Researcher: The target is a Planctomycete-type cytochrome C domain-containing protein from a Bacteroidota bacterium: MKIKITFTLFLTVAVLITRCKKESVDSIQCDTTGWIPDSIRYSNTVAPILSQHCTGCHNSTIMQGNVNLSGYDNAKKYADNDLLLGTMAHLKHYKKMPNDGTKVSHDKICKVKFWIDNGALNN

The starting minibinder is: FREEVRRLYRDMLREFRDNLNAFLQHPQPDEDDEDDEEEIREAARRILRRAQRNFLRRVAEELIRRLLQQ

This is the structural model for those sequences.
């Protein structure tokens, strides 16, 4: 049996999975025309957004709701379990954040989503 | 190589389970809405997709590392 056939099938499946699922599931509509993954980073975009809107109540001291968003490792955890984006965007099944009834601007929500969709890298 | 990929796959399943459990334990504002089940399923699909992407990235990094070392 030739290993080339197995390798080709594996590569084809991997490409199909990444294309279809990424495009078909996102309920937040964002226009990312002209956005470059390397220009929307944790350090220059996501961390400032979280600092401005979230970590006043969700830090290592206060931990409101048992949630800490200070630092990359904590932010990545909530990016990967869907709670960061879902709560910021006020999606139906998520507790709405910030607690004061305001909503982070759509542009900032889309930047966070773009960072998450690109792997939530510590960049 | 096969053993490292198997380990990475187990990590992916653990990440999915842990992240889904965290999502499900989060307080829900609309507990009485039966349409929430579809939203929960969509969230689970996103969580799974993120775990799968992490797995594929790690497998690709391991493959590249082995090819460069020969």
């Amino acid at each position: 049996m030739k290993i080339k056939i197995t390798f080709t099938l594996f590569l084809t499946v991997a490409v199909l999975i990444t294309r279809c699922k990424k495009e078909s599931v996102d309920s937040i509509q964002c226009d990312t025309t002209g956005w470059i993954p390397d220009s929307i980073r944790y350090s220059n975009t996501v961390a400032p957004i979280l600092s401005q809107h979230c970590t006043g109540c969700h830090n290592s001291t206060i931990m409101q709701g048992n949630v800490n968003l200070s630092g990359y490792d904590n932010a990545k955890k909530y990016a990967d379990n869907d709670l960061l984006l879902g709560t910021m965007a006020h999606l139906k099944h998520y507790k709405k954040m910030p607690n004061d009834g305001t909503k982070v601007s759509h542009d900032k929500i889309c930047k966070v989503k773009f960072w998450i969709d690109n792997g939530a890298l510590n960049n | 190589f096969r053993e490292e990929v198997r380990r990475l796959y187990r990590d992916m399943l653990r990440e999915f389970r842990d992240n889904l459990n965290a999502f499900l334990q989060h307080p829900q504002p609309d507990e009485d809405d039966e349409d929430d089940e579809e939203e929960i399923r969509e969230a689970a699909r996103r969580i799974l997709r993120r775990a799968q992407r992490n797995f594929l990235r790690r497998v690709a990094e391991e493959l590249i590392r082995r090819l460069l070392q020969q």

Modeller: The structures and binding effects here may be plausible, but all are computed rather than measured.

Researcher: With the starting binder as our template, rate F23->L/L56->S: helps, hurts, or neutral?

Modeller: Hurts, by prediction. The mutations trade an aromatic ring in the binder's first helix for a smaller aliphatic group, and a leucine in its second for polar serine. Neither template nor variant docks convincingly, so contacts cannot explain the drop.

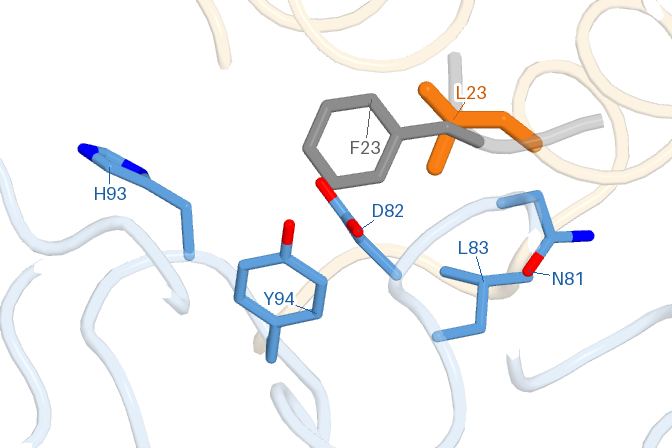
F23->L near target N81, D82, L83, H93 and Y94, with the old side chain gray, the new one orange and target residues blue. Each close-up shows one of several predicted models, with close polar atoms joined by dashes; only those that persist from model to model count as bonds in the text.

Researcher: Imagine a variant differing from the template only by N19->H. How would its affinity compare?

Modeller: Lower predicted affinity. An imidazole ring replaces an amide in the first helix, but the binder still has no reliable placement from which to read a cause.

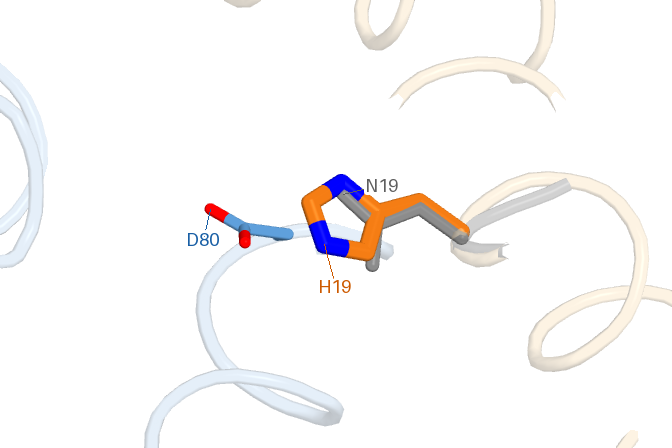
N19->H near target D80, with the old binder superposed on the new pose.

Researcher: Is E42->P/R46->K/R50->W likely to harm binding?

Modeller: Yes, it is predicted to be harmful. All three lie in the second helix, which proline could disrupt, and two arginines are lost. With docking still uncertain, I cannot single out a cause.

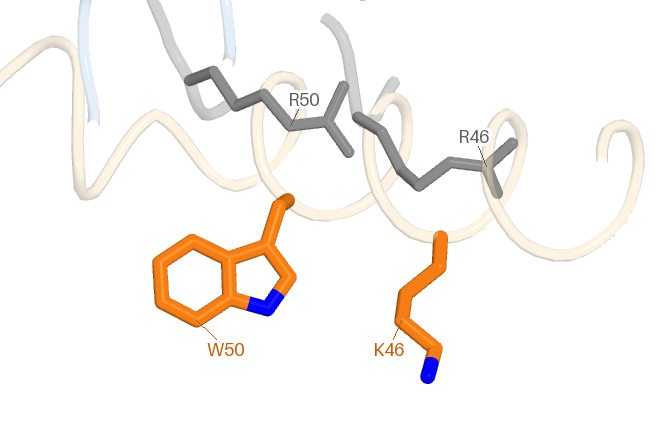
R46->K and R50->W, with the old binder superposed on the new pose and no target residue close enough to show.

Researcher: If Q28->N/A43->V/R46->Y went in, would the complex be more or less stable?

Modeller: Less stable, as modelled. The variant shortens a side chain in the binder's connecting loop, while the second helix gains a branched residue and swaps a positive charge for a ring. There are no dependable contacts to compare.

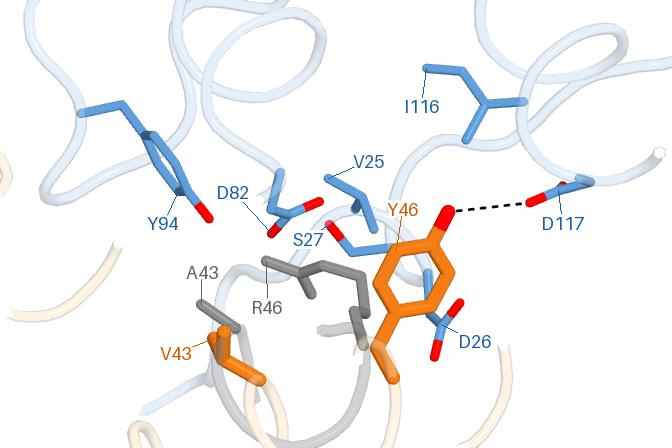
A43->V and R46->Y near target V25, D26, S27, D82, Y94, I116 and D117.

Researcher: Evaluate F23->I: better binder, worse binder, or equivalent?

Modeller: A worse binder, by prediction. Both variants that replace this ring with an aliphatic group have lost ground, though neither gives a trustworthy pose to show why.

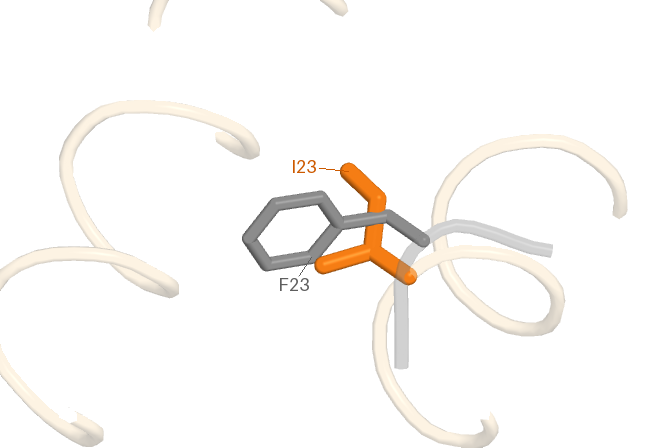
F23->I, with the old binder superposed on the new pose and no target residue within drawing range.

Researcher: Does A22->T/D30->N leave binding intact?

Modeller: No, it is expected to impair binding. It adds a branched, polar side chain to the first helix and removes a negative charge from the loop. The binder's placement remains unresolved, so the template stays.

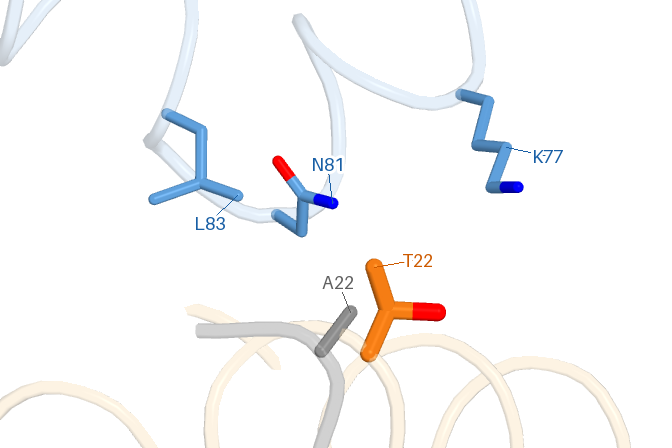
A22->T near target K77, N81 and L83.

Researcher: How would you rate A22->L?

Modeller: It hurts the prediction. Leucine adds hydrophobic bulk to the first helix without settling the binder anywhere, and no contacts account for the loss.

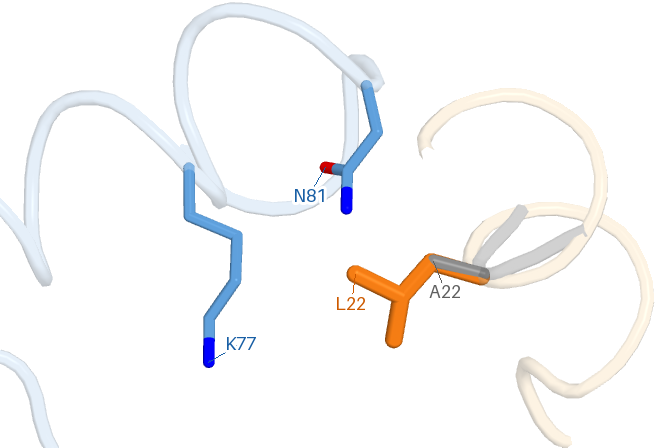
A22->L near target K77 and N81, with the old binder superposed on the new pose.

Researcher: Picture the template with N19->H/N21->Q/P27->W. How does affinity compare?

Modeller: Predicted affinity is far higher, and this becomes the template. The binder now adopts a well-defined pose. Its H19 rests against the target's helical K77, D80 and N81, while W27, in the binder's loop, lies against the target's loop residues H93 and Y94. Binder Q21 makes no lasting contact.

Tryptophan offers a broad surface to those target rings, and removing proline may let the loop rearrange. That is inference, since the three mutations arrive together. We only know that N19->H alone did not suffice.

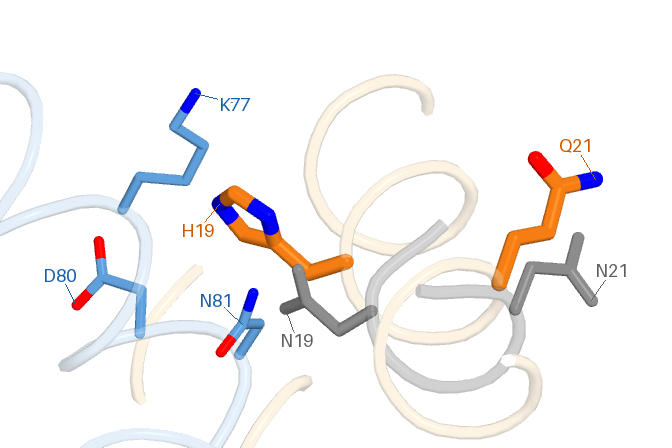
N19->H and N21->Q, with target K77, D80 and N81.

Researcher: Would E39->L/R46->E/I47->Y be harmful?

Modeller: Yes, severely so in the prediction, and the defined pose is lost. In the template's second helix, E39 hydrogen-bonds to target H93. R46 leans on target V25 and D26 and forms salt bridges with D26 and D82, while I47 sits against target N81 and D82. Glutamate at 46 would face acids that probably repel it, and tyrosine might crowd the space at 47, but their shares cannot be separated.

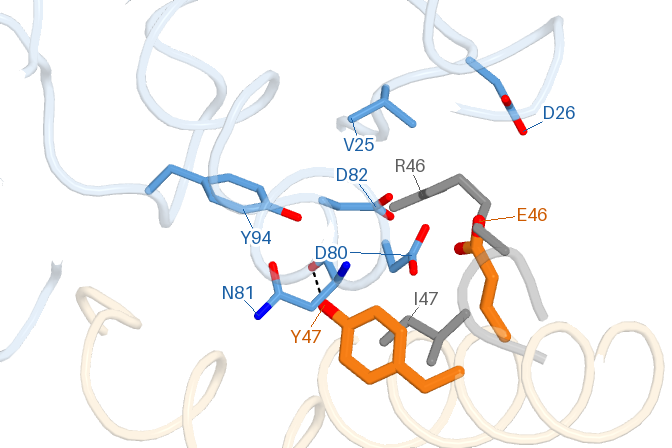
R46->E and I47->Y near target V25, D26, D80, N81, D82 and Y94.

Researcher: With D36->E/R46->E/R53->F, is the complex more or less stable?

Modeller: Much less stable, as computed, with no reliable docking left. The charge at binder position 46 is again reversed. Template D36 hydrogen-bonds to target H93, and R53 hydrogen-bonds to the backbone of target I116 and D117 while touching G119. Arginine suits exposed backbone carbonyls at a helix end, whereas phenylalanine has no donor to offer. Any of these changes could contribute.

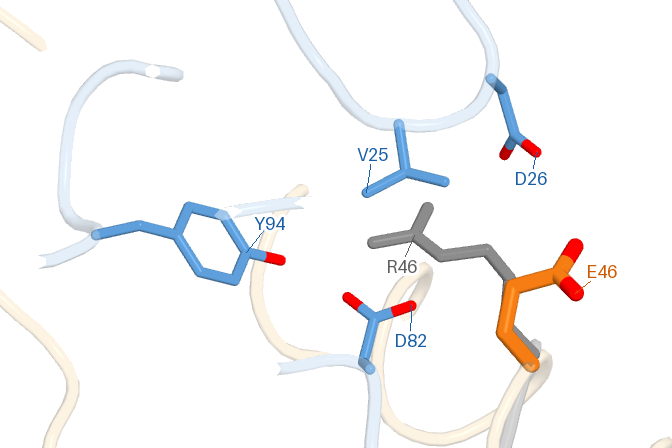
R46->E near target V25, D26, D82 and Y94, with the variant superposed on the earlier design's pose.

Researcher: Is D36->E/R50->E/R53->L a better, worse or equivalent binder?

Modeller: Far worse by prediction, and again without a settled pose. This variant keeps R46 but removes binder R50, which hydrogen-bonds to the backbone of target A79 and D80 and forms a salt bridge with D82. Leucine cannot replace R53's hydrogen bonds either. I infer that this acidic face needs positively charged donors, although D36->E may also matter.

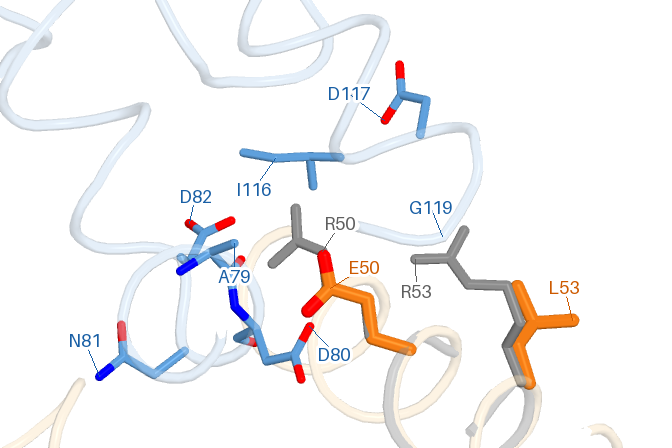
R50->E and R53->L near target A79, D80, N81, D82, I116, D117 and G119, with the variant superposed on the earlier design's pose.

Researcher: Does F23->Y preserve binding?

Modeller: Yes, and it improves predicted binding, so it joins the template. Binder F23 lay against target D82 and Y94, and the tyrosine keeps only Y94. Nearby, binder Q28 gains contact with Y94 as W27 loses it, and binder D33 stops resting on target H93.

Unlike leucine and isoleucine, tested on the starting binder, tyrosine retains the ring, and its hydroxyl may suit the polar surroundings. No new hydrogen bond appears for it, though, so the contacts do not fully explain the gain.

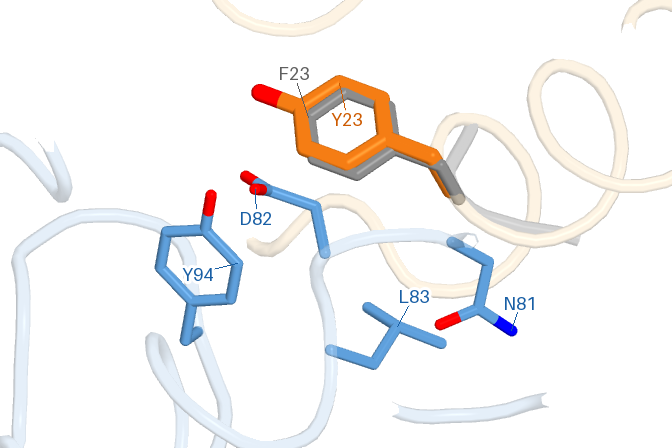
F23->Y beside target N81, D82, L83 and Y94.

Researcher: Rate Q28->E/I47->S: helps, hurts, or neutral?

Modeller: It hurts badly in the prediction, and the docking becomes unreliable. Template Q28 lies along target H93, Y94 and K95, and its backbone hydrogen-bonds to H93, including a main-chain pairing. Glutamate puts a charge into that close fit, while serine removes much of the surface I47 presents to target N81 and D82. Either could be responsible.

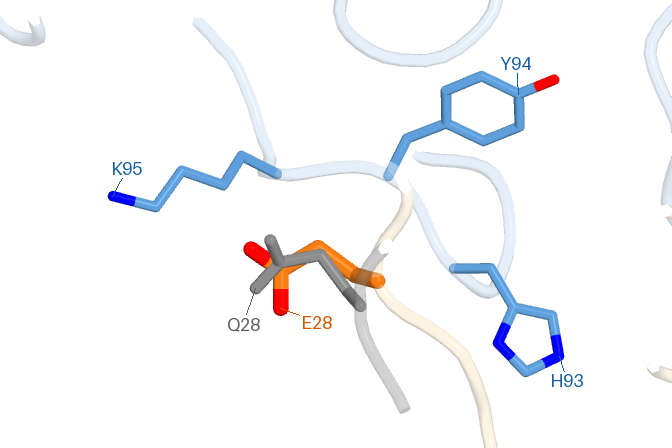
Q28->E near target H93, Y94 and K95, with the variant superposed on the earlier design's pose.

Researcher: Suppose the only difference is Q28->F. What happens to affinity?

Modeller: It is predicted to be far lower. Phenylalanine still touches target H93, Y94 and K95 and keeps a backbone hydrogen bond to H93, and binder E39 gains packing against H93. However, the main-chain pairing with H93 disappears. Perhaps the ring displaces the binder's loop enough to break it, which would make precise alignment more valuable here than hydrophobic area.

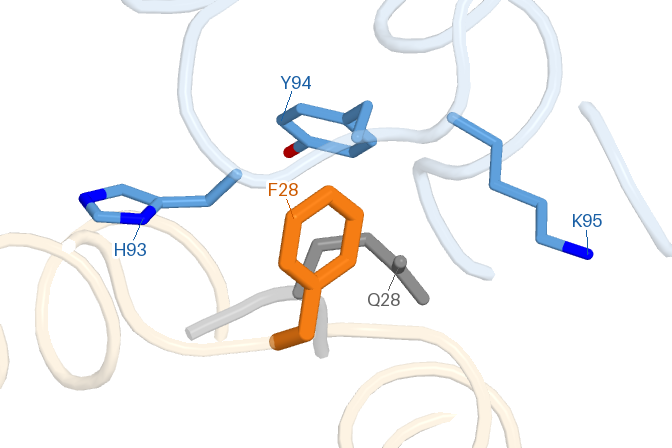
Q28->F beside target H93, Y94 and K95.

Researcher: Is R49->V likely to do harm?

Modeller: No, it is predicted to be about neutral, and the template keeps R49. That arginine only grazes target D26, and valine makes no consistent contact. Although it shares a helix with R46, R50 and R53, its charge seems dispensable, presumably because it sits at the interface's edge.

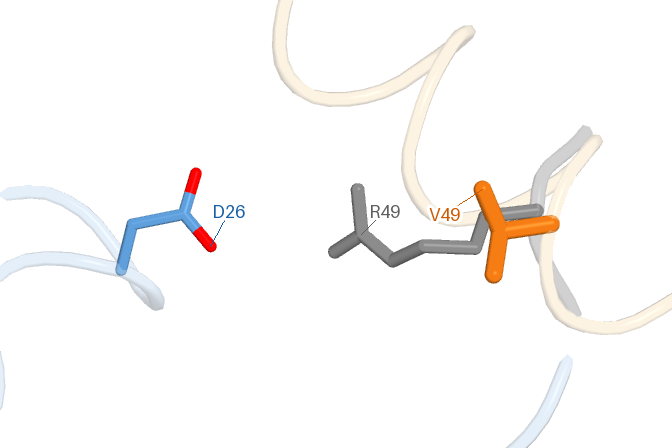
R49->V near target D26.

Researcher: Would F1->L/E39->V make the complex more or less stable?

Modeller: More stable, as modelled, and both mutations enter the template. Binder position 1 has no regular target contact before or after. At 39, valine gives up glutamate's hydrogen bond to target H93 and only brushes it, while binder D33 regains its packing on H93. Removing one acid from a very acidic stretch might help the loop settle, but neither mutation is tested alone. The E39 hydrogen bond evidently is not essential in this prediction.

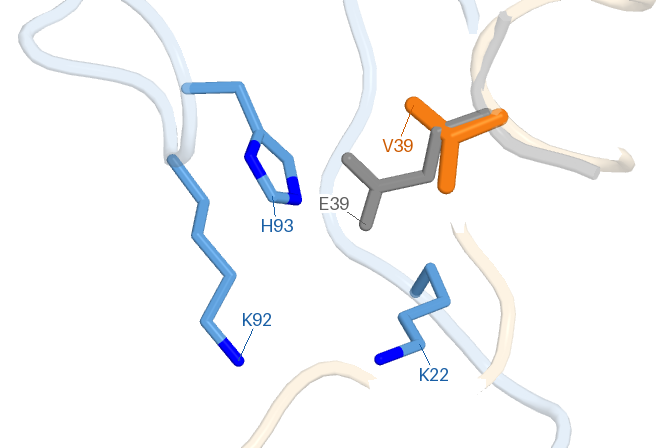
E39->V near target K22, K92 and H93.

Researcher: Evaluate H26->Y/I47->Q: better, worse, or equivalent?

Modeller: A worse predicted binder, so the template stands. Binder H26 lay against target M63 and L83. Tyrosine keeps L83, loses M63 and hydrogen-bonds to the backbone of target G65. Glutamine at 47 replaces isoleucine's packing on target D82 with hydrogen bonds to D82 and the N81 backbone.

Elsewhere, binder Y23 gains contact with target D82, but binder H19, R46 and R53 lose packing on target K77, D26 and G119, respectively. Binder E42 also approaches the like-charged target D26. The new hydrogen bonds may come at the cost of the wider fit.

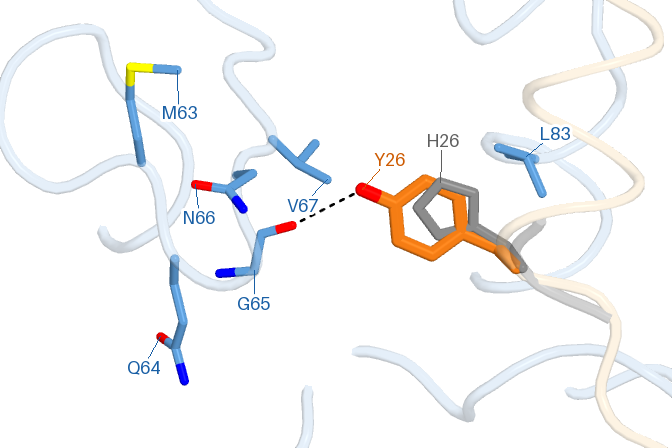
H26->Y near target M63, Q64, G65, N66, V67 and L83.

Researcher: Which design comes out best overall?

Modeller: The one carrying F1->L/N19->H/N21->Q/F23->Y/P27->W/E39->V, which is predicted to bind far better than the start and has a confidently modelled interface: LREEVRRLYRDMLREFRDHLQAYLQHWQPDEDDEDDEEVIREAARRILRRAQRNFLRRVAEELIRRLLQQ

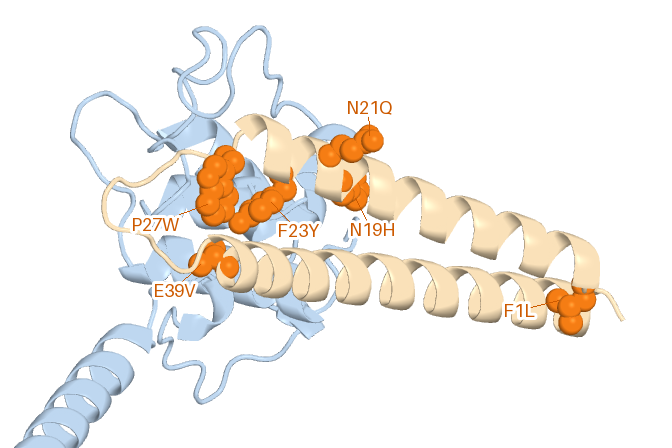
The final complex, with the target pale blue, the binder pale orange and side chains that differ from the start as orange spheres.

Researcher: What does this target want from a binder?

Modeller: The predictions favor long, positively charged donors along the binder's second helix: R46 for target D26 and D82, R50 for target D82 and the D80 backbone, and R53 for the backbone of target I116 and D117. Beside them, hydrophobic I47 covers target N81 and D82, and polar N54 hydrogen-bonds to target K76 and D80.

On the first helix and loop, they favor rings: H19 against target K77, D80 and N81, Y23 against Y94, H26 against M63 and L83, and W27 against H93. Glutamine at binder position 28 accommodates the backbone pairing with target H93, while the binder's acidic D30 and D33 pair with target K92 and K22.

They disfavor a bulky ring at 28 and combinations that replace I47 or the engaged arginines, particularly with acids facing the target's aspartates. Binder positions 39 and 49 tolerate valine. Most of these preferences rest on grouped mutations or modelled contacts, so their individual weights remain uncertain.